A leucine lying exposed on a helix, with acidic side chains on the turns to either side, marked the middle of the site. It belonged to the target, a MAE-28990/MAE-18760-like HEPN domain-containing protein from Actinomycetes, and the starting design, a 65-residue minibinder, laid its second helix across it.

Target sequence: MVTLLEQLVDDLDSDLANRRRELIDIRLMVSASTGARLDLLARACHVMAYAHWEGFVKRALKGYLEYLLTRGLNVGDLQLGLQGLALRDSIRAAVEPDRTVDRISDLLQLLDARAAEPFKITPQEVVKTGNMTAATLKALLGCAGLAYLPAYETRENYIDTVLCGRRHRIAHGDWQPITAADARAVASDVLDLCTEINLQIQEAALYKSFMRIKSP

Starting binder sequence: NKLTKKQQIEIARSLFEPYEKEVDEAEEALKKAGYSEKELKKKMRRPRQAKRKWKIKLKLAEQSL

This is the structural model for those sequences.
């Protein structure tokens, strides 16, 4: 019998494997091309690599959150980012400046009153974001109760300027030539980043990192 | 005859233990050679990812016993 944790692991591994095959294929096309064909394929490789970056991050985080919904979790037992997701409309209402409610008192009452409630969110709405910049990744990981790892932190400029920035310029027709080596490197770098988040999510699910230990 | 799940796990562990040892020894060798923490992280990133994946699969299988 396949457990739901095994299903999460298998689904994410399979999705990443499909993306890897596609990126390997386009890298081969880039390597076999010259001249105008190379220019076209290098841009296509870069755009496809970015699409897999954004797509896999969103897919993996969505799958993780969906898995958490199956675990019978109480809001108060979760990492604070996840508690924030579950309570975000109520928190927003408590901090709105046009409300007459004491914000600190409301937050304390909210946390106390709702700690025993089942964790319930809409994962698709959580991952409904724009470009997958370093800041977006950090925000999503934080909301999901996941650490912002050194693997991402040390590559923030790369994520923002190469992955997002160059793709944006290609999309708007304001592009500079991309070498075969640069295109192949972007594909490889995306696969490495996606491997890291795949492992992070699977480890979090396996070791139950979404739970927190309350301090006295 | 068909292997038990426990026996399958034990065989899987024995197949991956040499790889785990190789990764750990490579990391120690780089530390002794004086590579910076940044250089060590870069050189060891893919081997560490493979080791982590192996550990996930093994732990997952053990939890299903």

All structures here were modelled, so every effect on binding is a prediction rather than a measurement. Each candidate carried one mutation made on the incumbent, the best design up to that point.

The first candidate changed binder arginine 45 to tyrosine. The arginine had rested against the target's Asp192 in a salt bridge, but also lay near the like charge of target Arg155. The ranking hardly moved, and the starting design stayed. Tyr45 packed against Ala151 and Asp192 of the target and hydrogen-bonded to Glu196 and the Asp192 backbone, apparently an even trade.

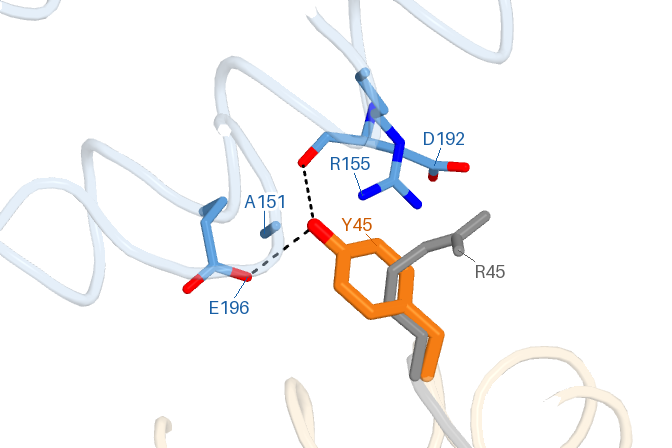
Arginine 45 (gray) to tyrosine (orange), with target Ala151, Arg155, Asp192 and Glu196 in blue. Here and below, any dashes link polar atoms that lie close in one sampled model; some don't hold up in repeat predictions, and the text doesn't count them.

One helical turn earlier, binder lysine 41, which only grazed the target's Pro150, was changed to glutamate. This candidate ranked better and became the incumbent. Glu41 settled against target Ala151 and formed a salt bridge with Arg155, while binder Lys38 reached target Thr154 and binder Arg46 paired with target Asp192. Taking a positive charge away from the neighbourhood of Arg155 probably helped, though the mutation could not separate that from adding a negative one.

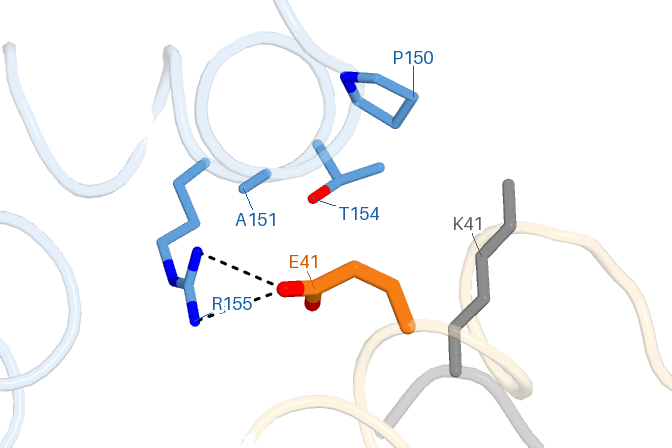
Lysine 41 to glutamate, beside target Pro150, Ala151, Thr154 and Arg155.

Next came lysine 38 to glutamine, at the binder residue now leaning on target Thr154. The candidate was level by the score and was set aside. Glutamine only brushed the threonine, which suggested that this peripheral packing was worth little.

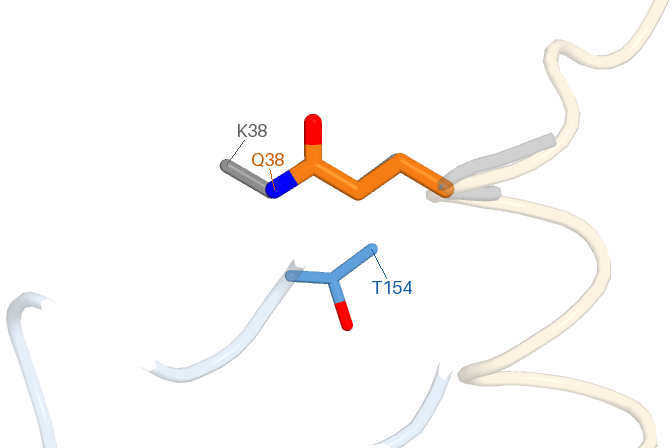
Lysine 38 to glutamine, with target Thr154.

Binder lysine 57, salt-bridged to the target's Asp10 and Asp13, was then mutated to arginine. The modelled interface neither improved nor deteriorated, so lysine remained. Arginine engaged the same aspartates, and its broader charged group seemed to add nothing to what the amine supplied.

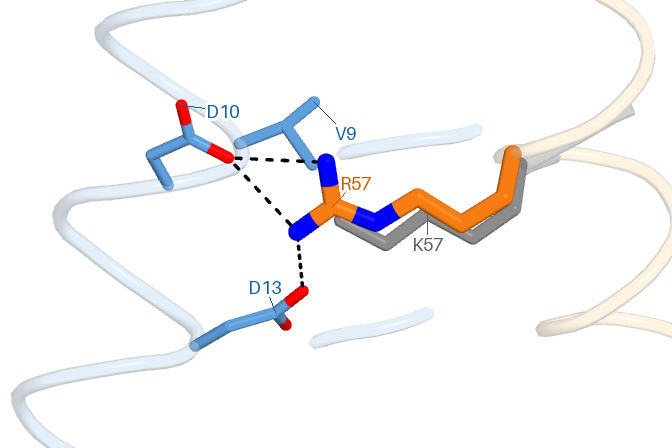
Lysine 57 to arginine, near target Val9, Asp10 and Asp13.

The mutation of arginine 52 to asparagine fell in the middle of the binder's contact face. The arginine had lain over the target's Leu199, the central leucine, and against Glu203, forming salt bridges with Glu196 and Glu203. By the model, this candidate was far less likely to bind, and it was dropped. Asn52 scarcely reached Leu199 or Glu203. Binder Arg48 took up Glu196, while binder Glu41 lost its bridge to target Arg155. A short, neutral amide presumably could neither cover the leucine nor span the glutamates.

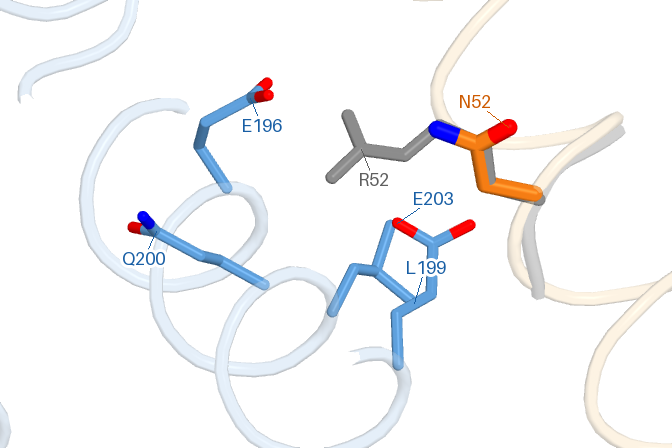
Arginine 52 to asparagine, facing target Glu196, Leu199 and Glu203.

Another candidate took arginine 52 to phenylalanine, putting an aromatic ring where the arginine had met Leu199 and its flanking glutamates. It ranked far worse than the incumbent and was discarded. The binder could not be placed reliably, leaving no new contacts to interpret. A ring can pack against leucine but offers carboxylates no countercharge, so hydrophobic bulk alone seemed insufficient.

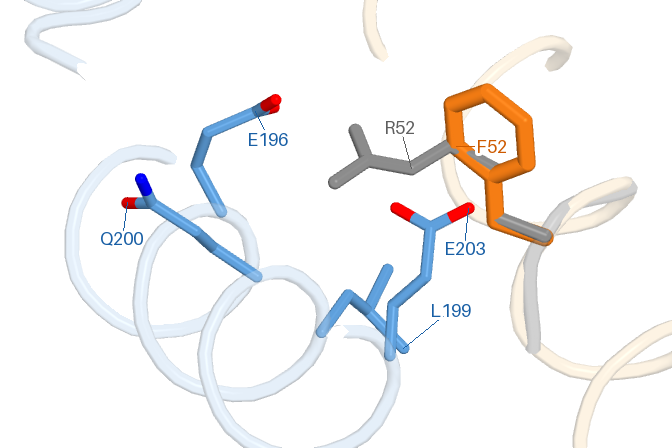
Arginine 52 to phenylalanine, with target Glu196, Leu199, Gln200 and Glu203.

On the binder's first helix, glutamine 7 to glutamate altered a residue with no lasting hold on the target. The ranking was essentially unchanged, and the mutation was not kept. The glutamate found no steady partner either, and was probably too distant for its charge to matter.

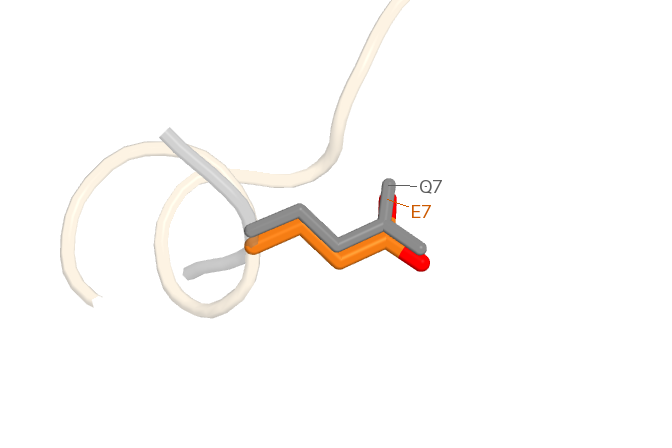
Glutamine 7 to glutamate, with no target residue near enough to draw.

Back on the second helix, arginine 46 to valine replaced a side chain that hydrogen-bonded to target Ser188 and paired with Asp192. The model rated the candidate about as likely to bind as the incumbent, which stayed. Val46 made no stable contact, and the bridge from binder Glu41 to target Arg155 also lapsed. Binder Gln49 shifted its hydrogen bond from the backbone of Asp192 to the side chain, perhaps offsetting part of the loss.

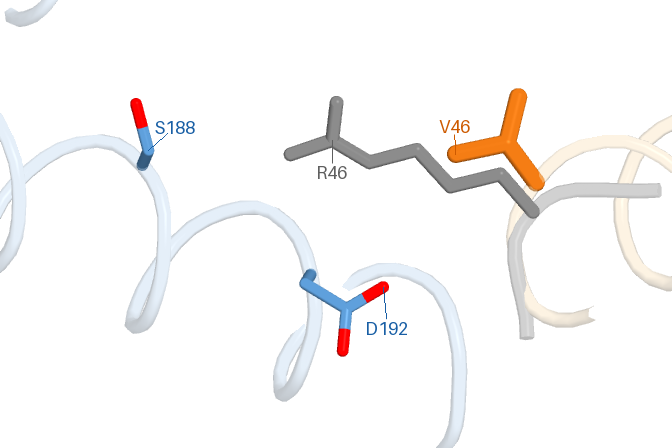
Arginine 46 to valine, opposite target Ser188 and Asp192.

Binder lysine 53 was changed to histidine. The lysine had formed a salt bridge with target Asp13, lain along Leu199 and donated a hydrogen bond to Gln202. Neither version was superior by the score, and lysine was retained. His53 hydrogen-bonded to Asp13 and packed against it and Leu199, while binder Ile56 picked up Gln202. A polar link to the aspartate with some cover for the leucine appeared to be enough.

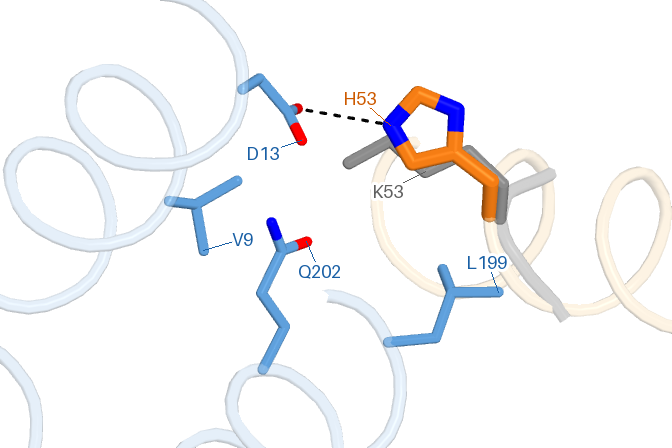
Lysine 53 to histidine, among target Val9, Asp13, Leu199 and Gln202.

Arginine 52 to glutamate reversed the charge of the binder residue that crossed target Leu199 to reach Glu196 and Glu203. The modelled interface deteriorated sharply, and the arginine stayed. No dependable arrangement of the complex emerged, plausibly because a carboxylate between those glutamates would be repelled. Together with asparagine and phenylalanine, this pointed to a need for positive charge on a long side chain.

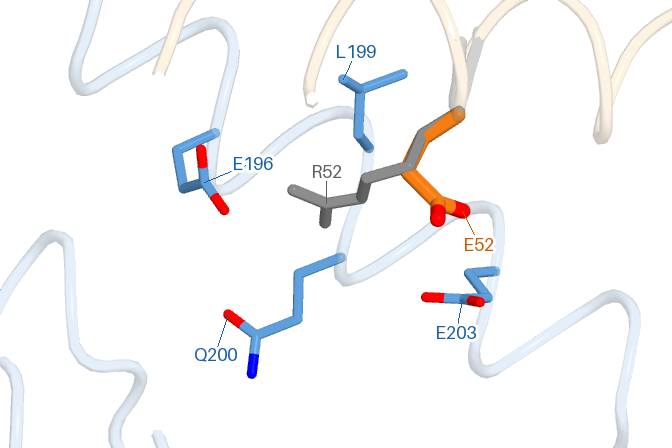
Arginine 52 to glutamate, shown with target Glu196, Leu199 and Glu203.

A turn further along, binder isoleucine 56, nestled against the target's Glu203 and Leu206, was mutated to lysine. The result was far inferior by the score and was rejected. The model gave no trustworthy placement for this binder. Although lysine might have paired with Glu203, the likelier reading was that the position needed a nonpolar side chain against Leu206, where a charge would be costly to bury.

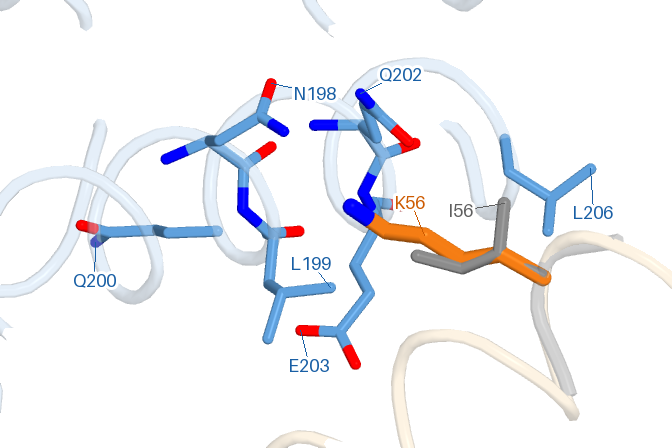
Isoleucine 56 to lysine, overlaid on the earlier design's pose, with target Leu199, Gln202, Glu203 and Leu206.

Glutamate 41 to glutamine then neutralized the binder residue that touched target Ala151 and paired with Arg155. It ranked alongside the incumbent, so glutamate was carried on. Gln41 gave up the salt bridge but packed against target Thr154 and hydrogen-bonded to it and to the Pro150 backbone. Either those bonds compensated, or the earlier gain at this position had come mostly from removing lysine.

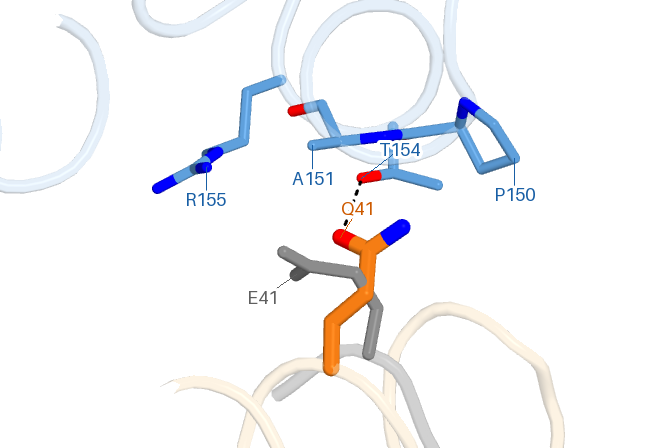
Glutamate 41 to glutamine, next to target Pro150, Ala151, Thr154 and Arg155.

Binder lysine 59, which lay against target Leu206, was changed to valine. The modelled interface improved, and this candidate took over as incumbent, with Glu41 still in place. Valine touched the same leucine and nothing was gained elsewhere, so the contacts alone did not explain the result. A compact hydrocarbon may simply have suited that surface better than a flexible, charged chain.

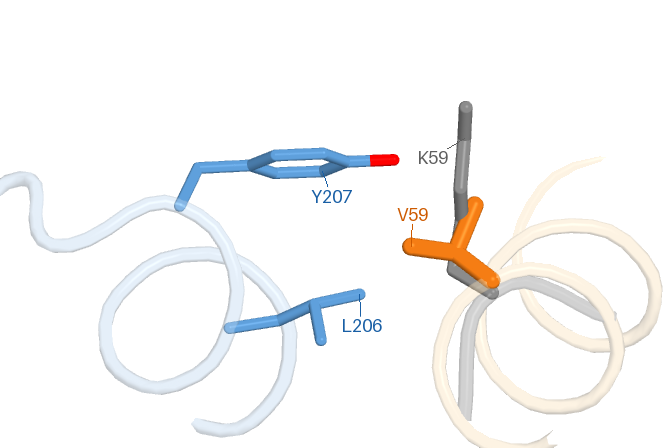
Lysine 59 to valine, by target Leu206 and Tyr207.

In that background, binder arginine 45 was mutated to leucine. The arginine still bridged to target Asp192 while pressing against the positively charged Arg155. By the model the candidate was more likely to bind, and Leu45 joined Glu41 and Val59 in the incumbent. The leucine packed against Asp192, as binder Arg46 now did too, and Glu41 added contacts with target Pro150 and Thr154, although binder Lys57 lost its bridges to Asp10 and Asp13.

Relief of repulsion from Arg155, with Arg46 already balancing Asp192, was a plausible cause. Tyrosine had removed the same charge without benefit, however, so leucine's smaller size or the intervening mutations probably mattered as well.

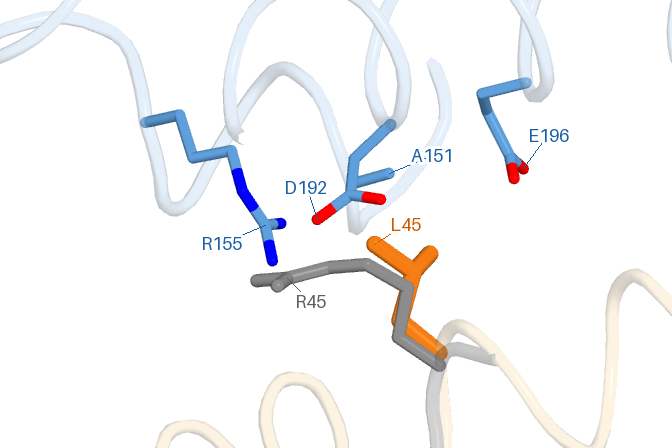
Arginine 45 to leucine, with target Ala151, Arg155, Asp192 and Glu196.

Arginine 48 to asparagine shortened a binder side chain that had no regular partner on the target. The candidate ranked about the same and was not adopted. Asn48 was equally unengaged, suggesting that this position contributed little despite lying on the contact helix.

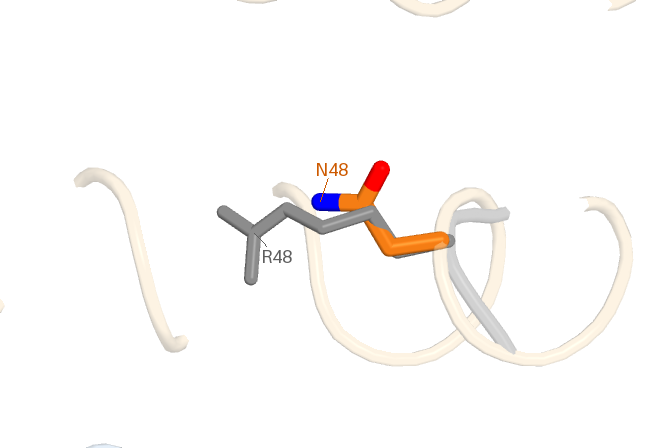
Arginine 48 to asparagine, with no target residue within drawing range.

Binder arginine 46, hydrogen-bonded to target Ser188 and held against Asp192 in a salt bridge, was next changed to histidine. There was little to choose between them by the score, and the incumbent stood. His46 packed against Asp192 and hydrogen-bonded to it. As with valine, the arginine's salt bridge looked dispensable.

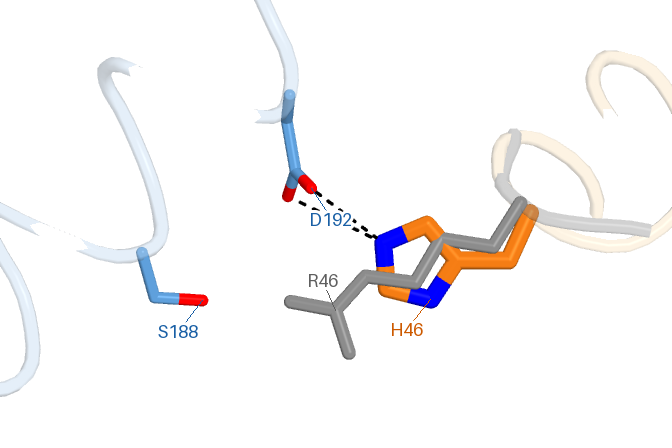
Arginine 46 to histidine, alongside target Ser188 and Asp192.

Near the binder's C-terminus, serine 64 to arginine lengthened a residue that just skimmed target Glu6. Predicted binding was about unchanged, and serine was kept. Arg64 packed against Glu6, formed a salt bridge with it and hydrogen-bonded to the backbone of target Met1. At the other end of the helix, binder Glu41 lost its polar bonds to Thr154 and Arg155, and binder Glu37 approached the like charge of target Glu153. These changes may have cancelled, or the added contacts may have been too exposed to count for much.

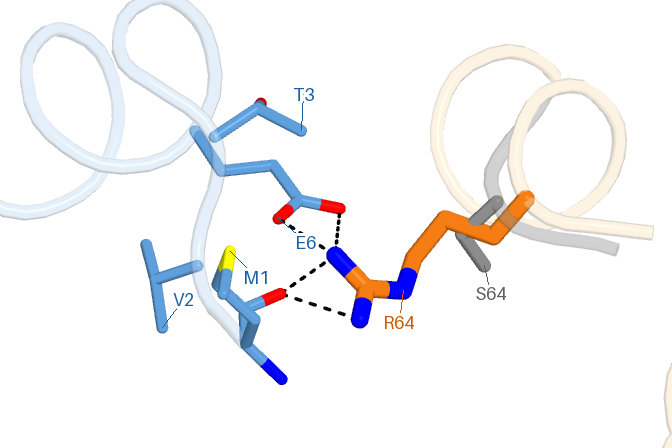
Serine 64 to arginine, near target Met1, Val2, Thr3 and Glu6.

The best design overall combined lysine 41 to glutamate, lysine 59 to valine and arginine 45 to leucine. It ranked far better than the start, and its interface was modelled with confidence.

Final binder sequence: NKLTKKQQIEIARSLFEPYEKEVDEAEEALKKAGYSEKELEKKMLRPRQAKRKWKIKLVLAEQSL

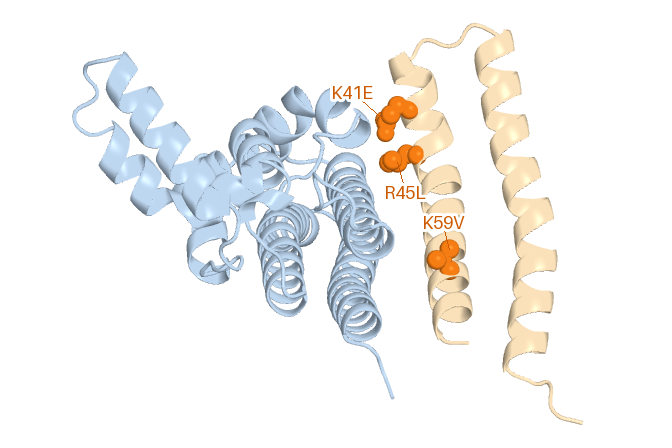
The final complex, with the target pale blue, the binder pale orange and the mutated side chains Glu41, Leu45 and Val59 as orange spheres.

The predictions favored a helix anchored by binder Arg52 and Ile56. Position 52 called for a long, positive side chain crossing target Leu199 to Glu196 and Glu203, and short polar, aromatic and acidic replacements all ranked far worse. Position 56 appeared to need a nonpolar residue against target Leu206, where valine at 59 also outranked lysine. Binder Gln49, over target Thr195 and Leu199, and Leu60, against target Leu5, Val9 and Leu206, filled out the contact face but were never varied. Position 53 accepted lysine or histidine between target Asp13 and Leu199.

Near target Arg155, the model preferred glutamate or glutamine at binder position 41 and leucine at 45, while the substitutions tried at 7, 38, 46, 48, 57 and 64 made little difference. The features to avoid, by these predictions, were positive charge at 41 and 45, lysine facing target Leu206 and, above all, the loss of the binder's Arg52 or Ile56.